# Side-chain swaps in a minibinder against a Rhodospirillales PAS domain-containing protein

The target is a PAS domain-containing protein from Rhodospirillales.

Target sequence: MSALGMQSSILVGGFQYWDSRRKGRQFPARGDLDPLIDIPRLVPHIILIDVRHDPLDFRFRLIGSAVRRNLARDYVGHWFSEFPNYSASSNIWPRHCAVAESGRPMLQRPTYVGPNKDFIYVENILLPLSVDNPGWSMQMMFLEFISKRH

Starting binder sequence: EEELEEAIEFIRNFLKSAREFWRAEQKDPPEYFRRFIERLREIMEGYPDEFKEMLRRVERRFLRNPGSFEDFIEILERLLERFEEALERERRRR

All structures and effects described here are computed, not measured.

## Trial 1

The swap is Y to K at position 32, in the binder's second helix, where tyrosine hydrogen-bonds to target D34 and packs against L36 and I37. The variant's predicted affinity sinks below that of the starting design. K32 forms a salt bridge with D34 and touches I37 but not L36. Elsewhere, binder E25 loses its salt bridge to target R61, which may offset the new charge pair.

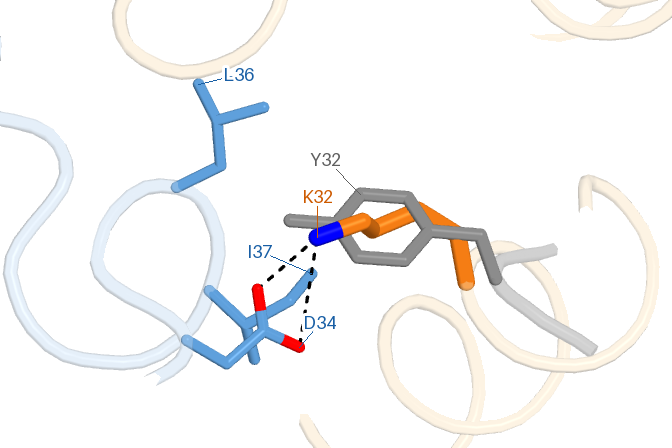
Y to K at position 32 beside target D34, L36 and I37, with the old side chain gray, the new one orange and target residues blue. The close-ups each come from a single predicted structure, whose polar contacts are dashed; only those that persist from model to model count as bonds in the text.

## Trial 2

Three swaps fall in the first helix: F to V at position 10, S to M at 17 and E to M at 20. The original residues meet target P40, V43 and R68, respectively, the last through a salt bridge. Were the binder to take on all three, the expected result would be a large loss of binding. No reliable complex emerges, so the cause cannot be traced.

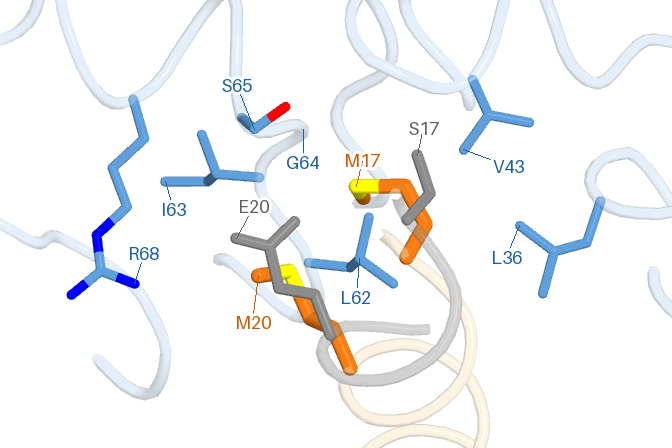
S to M at position 17 and E to M at 20, near target V43, L62 and R68.

## Trial 3

This trial combines F to L at position 10, Y to F at 32 and F to W at 36. F10 rests on target P40, Y32 on D34, L36 and I37, and F36 on I37. The predicted outcome is a large loss of affinity. The binder's placement becomes uncertain, suggesting that hydrophobic character alone does not preserve the fit.

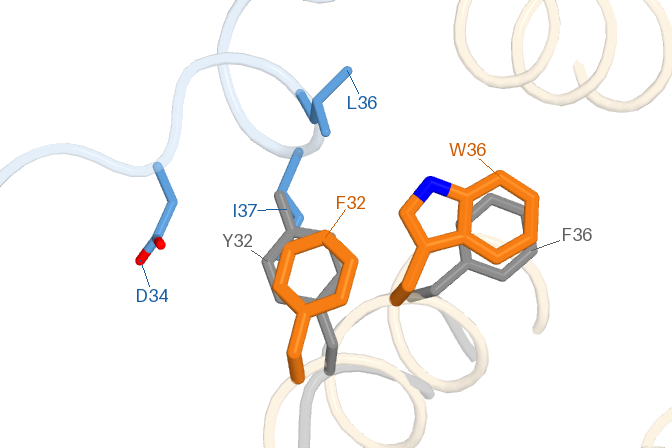
Y to F at position 32 and F to W at 36, beside target D34, L36 and I37.

## Trial 4

The swap is Y to Q at position 32, replacing the ring that meets target D34, L36 and I37. Predicted affinity rises above that of the starting design, and Q32 is carried forward. Glutamine keeps the hydrogen bond to D34, while binder W22 now packs on target L36 and binder R35 on I37. A smaller, neutral donor may satisfy the aspartate while letting other side chains cover the hydrophobic pair.

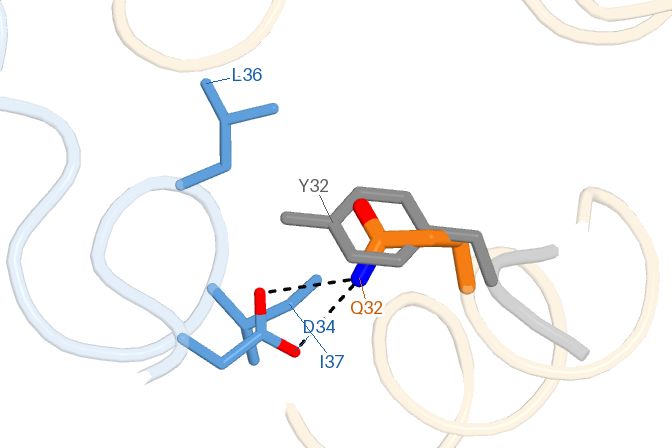
Y to Q at position 32, beside target D34, L36 and I37.

## Trial 5

The swaps are N to D at position 13 and E to G at 25. N13 lies against target P40 and R41, and E25, in the loop between the binder's helices, forms salt bridges with R30 and R61. With both swaps, modelled binding would be much weaker than in the best design so far. D13 pairs with target R41 and binder Q26 hydrogen-bonds to R30, but G25 makes no lasting contact. The gains may not repay two lost salt bridges, though neither swap is isolated.

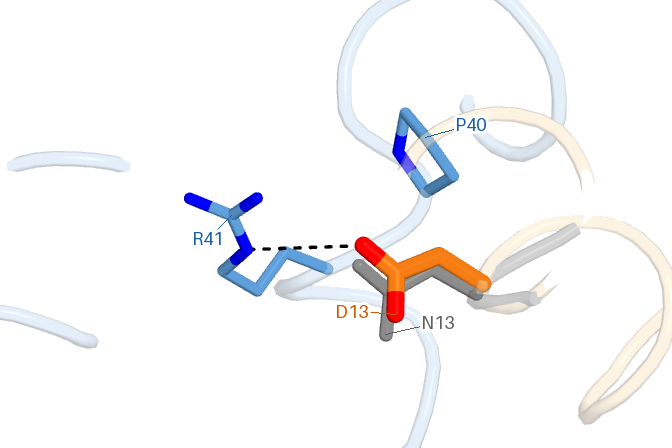
N to D at position 13, beside target P40 and R41.

## Trial 6

The swap is R to I at position 35 in the second helix, where arginine pairs with target D34 and packs on I37. The predicted outcome is a loss of affinity. I35 retains only the I37 contact. Arginine probably suits this site because its aliphatic stem covers isoleucine while its charged tip reaches aspartate.

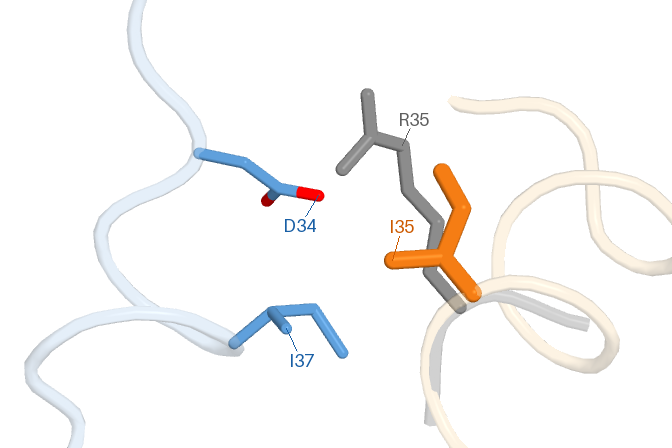
R to I at position 35, beside target D34 and I37.

## Trial 7

The swaps are S to V at position 17, which touches target V43, and F to T at 21, whose ring packs on P35, L36 and L62. Predicted affinity falls far below that of the best design so far. The variant has no dependable binding position. Removing a ring from a hydrophobic patch is one plausible cause, and placing two beta-branched residues in a helix is another.

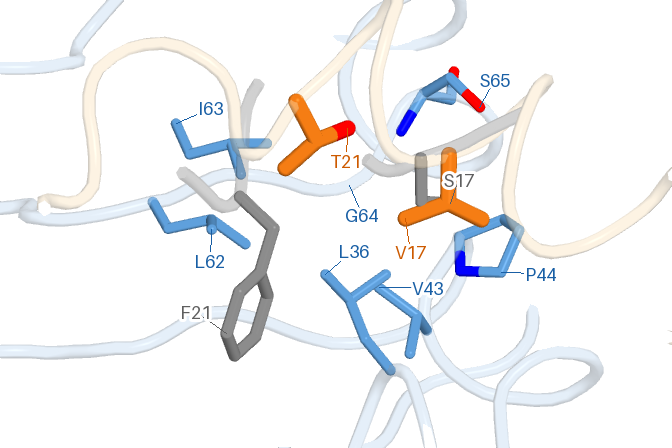
S to V at position 17 and F to T at 21, laid onto the earlier design's pose near target L36, V43 and L62.

## Trial 8

The swap is E to R at position 20, reversing the charge that pairs with target R68. Were the binder to adopt it, the expected result would be little change in binding, and it is not kept. R20 hydrogen-bonds to the backbone of target I63 and packs on G64 and S65. These contacts may balance the lost salt bridge.

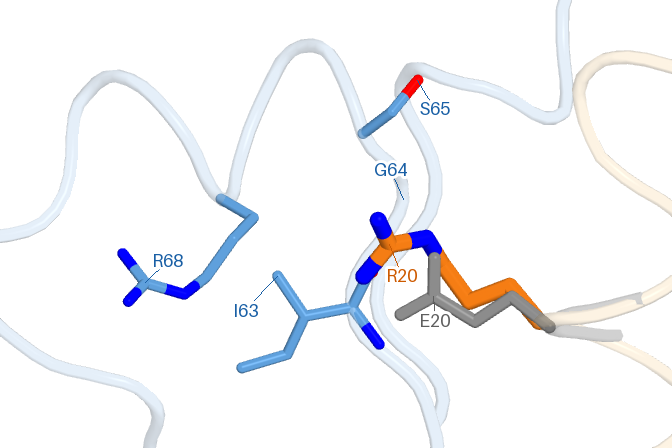
E to R at position 20, near target I63, G64, S65 and R68.

## Trial 9

The swaps are N to W at position 13, which lies on target P40 and R41, and R to V at 39, which packs on I37. For this pair, the predicted outcome is a large loss of affinity. No convincing arrangement is found. Tryptophan may crowd the interface or valine may fall short of I37, but the effects cannot be separated.

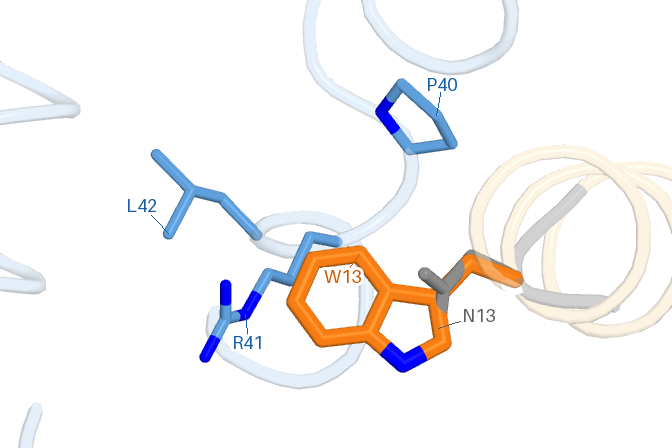
N to W at position 13, laid onto the earlier design's pose beside target P40, R41 and L42.

## Trial 10

E to R at position 20 returns, with P to V at 29 in the second helix. E20 pairs with target R68, while P29 has no stable target contact. Predicted affinity rises above that of the best design so far, and both swaps are carried forward. R20 again bonds to the target I63 backbone and touches S65. Since R20 alone is about neutral, V29 appears to make the difference. It stays clear of the target, so the contacts do not explain why.

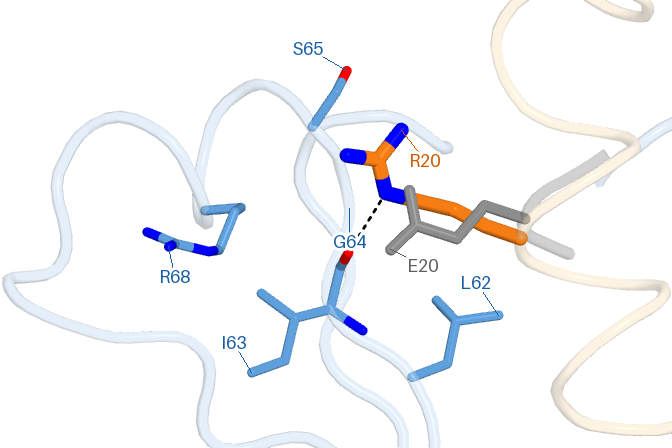
E to R at position 20, near target L62, I63, S65 and R68.

## Trial 11

The swaps are E to G at position 25 and Q to K at 32. E25 pairs with target R30 and packs on R61, and Q32 hydrogen-bonds to D34. Taking on both would give a large predicted loss of binding. G25 only grazes R61, while K32 forms a salt bridge with D34 and touches I37. As in trial 1, that bridge accompanies a setback, though the missing R30 pairing may contribute here.

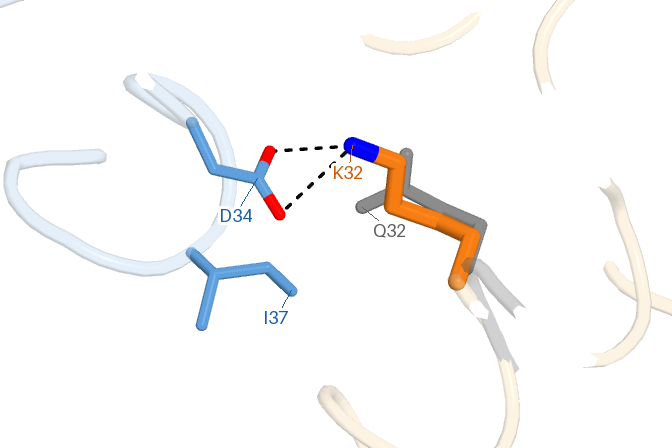
Q to K at position 32, beside target D34 and I37.

## Trial 12

The swap is S to F at position 17, where serine sits against target V43. The predicted outcome is a large loss of affinity. F17 reaches target L36, V43 and P44, but binder F21 loses target P35 and binder R20 loses S65. The ring probably overfills a tight site and dislodges its neighbours.

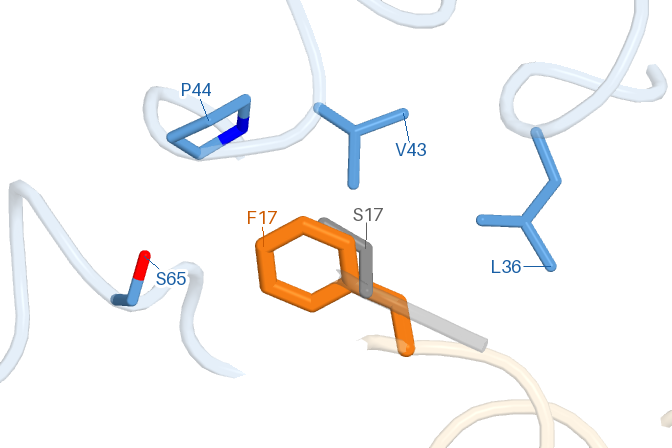
S to F at position 17, among target L36, V43, P44 and S65.

## Trial 13

The swaps are S to Q at position 17, F to Y at 21 and R to S at 39. S17 touches target V43, F21 covers P35, L36, V43 and L62, and R39 meets I37. Predicted affinity sinks far below that of the best design so far. The binder shifts: Q17 hydrogen-bonds to target S65, Y21 cedes most of the hydrophobic patch to binder W22, and S39 scarcely reaches I37. Binder E9 also loses its bridge to target R41. Added bulk in the first helix may force this rearrangement.

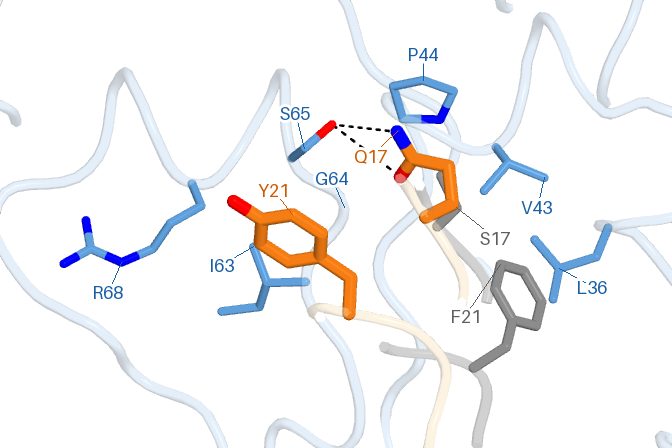
S to Q at position 17 and F to Y at 21 near target L36, V43 and S65, with the old binder laid onto the new pose.

## Trial 14

The swaps are F to W at position 21, on the same hydrophobic patch, and A to E at 24, which packs on target R61 and L62 and forms a backbone hydrogen bond to R61. With both, the expected result would be a loss of binding. W21 extends to target I46 and L48, but E24 keeps only L62. The larger side chains may hold the helix away from the target strand, breaking the backbone bond.

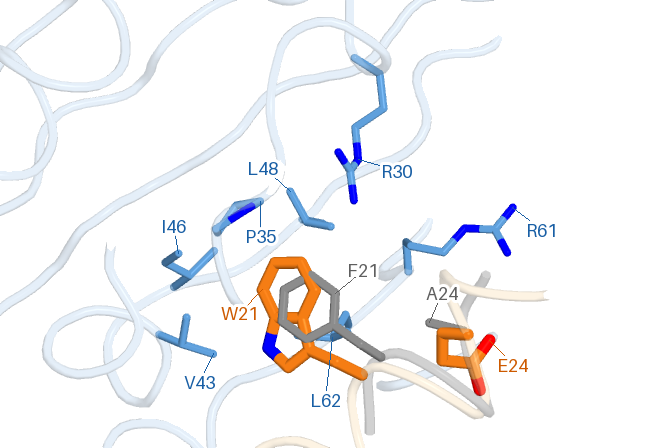
F to W at position 21 and A to E at 24, near target I46, L48, R61 and L62.

## Trial 15

The swaps are F to H at position 10, F to Y at 21 and E to D at 25. F10 packs on target I37 and P40, F21 fills the hydrophobic patch, and E25 meets R30 and R61. The predicted outcome is a large loss of affinity. H10 hydrogen-bonds to the target I37 backbone and Y21 to R30, but packing on I37 and V43 recedes, and D25 keeps only R30. Polar groups appear to be poor substitutes for hydrophobic coverage here.

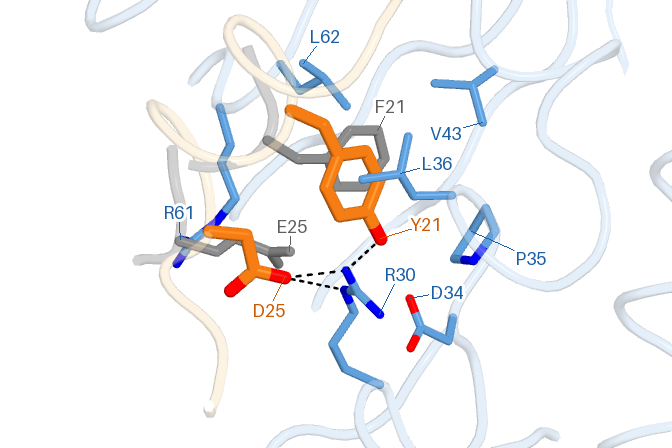
F to Y at position 21 and E to D at 25, near target R30, V43, R61 and L62.

## Trial 16

The swaps are R to I at position 20, E to G at 25 and K to T at 27. R20 contacts target I63 and S65, and E25 meets R30 and R61. K27, also in the loop, pairs with target D34 but lies near the like-charged R30. Predicted affinity rises above that of the best design so far, and all three are kept. I20 packs on target L62 and S65. G25 and T27 make no lasting contacts, while binder Q26 hydrogen-bonds to target R30 and packs on L48 and R61. Hydrophobic packing, reduced repulsion and a resettled loop may all contribute. G25 also appears in two unfavorable variants, so its value may depend on its neighbours.

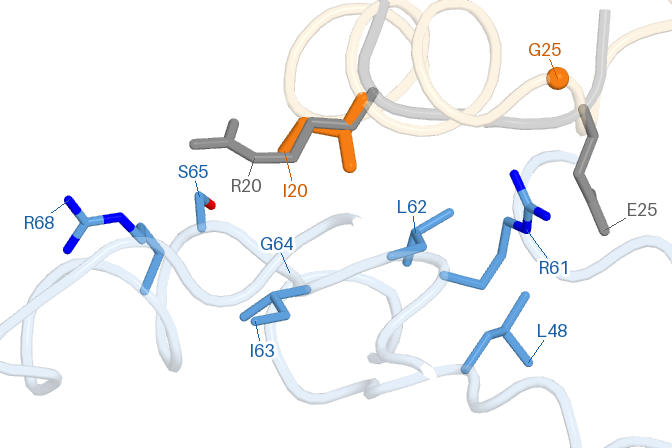
R to I at position 20 and E to G at 25, near target L48, R61, L62 and S65.

## Final design and target preferences

The best design overall comes from trial 16 and carries I20, G25, T27, V29 and Q32. Its interface is confidently modelled, and its predicted binding is far stronger than that of the starting design.

Final binder sequence: EEELEEAIEFIRNFLKSARIFWRAGQTDVPEQFRRFIERLREIMEGYPDEFKEMLRRVERRFLRNPGSFEDFIEILERLLERFEEALERERRRR

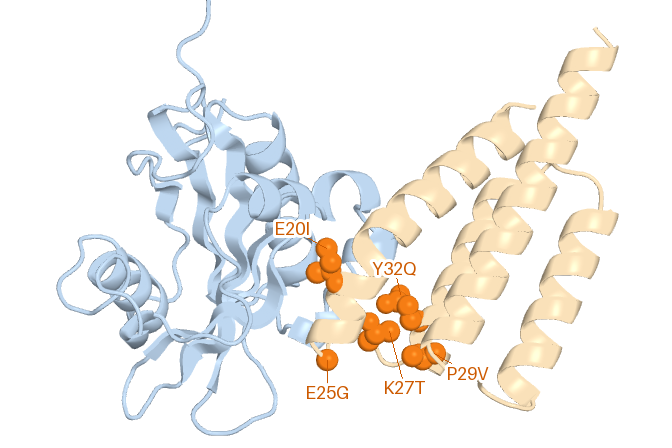
The final complex, with the target pale blue, the binder pale orange and side chains that differ from the start as orange spheres.

The predictions favor a binder that covers target P35, L36, I37, P40, V43 and L62 with closely fitted hydrophobic groups: phenylalanines at 10, 14, 21 and 36, supported by I20. Small residues appear to suit positions 17 and 24, allowing close approach to target V43 and R61. Around this core, the favored design pairs binder E9 with target R41, binder Q26 with target R30, and both binder Q32 and R35 with target D34.

The predictions disfavor bulk at 17, lysine at 32 and loss of the charge at 35. Every variant replacing F10 or F21 also fares worse, although always alongside other swaps. An added salt bridge or hydrogen bond is best avoided when it costs existing packing.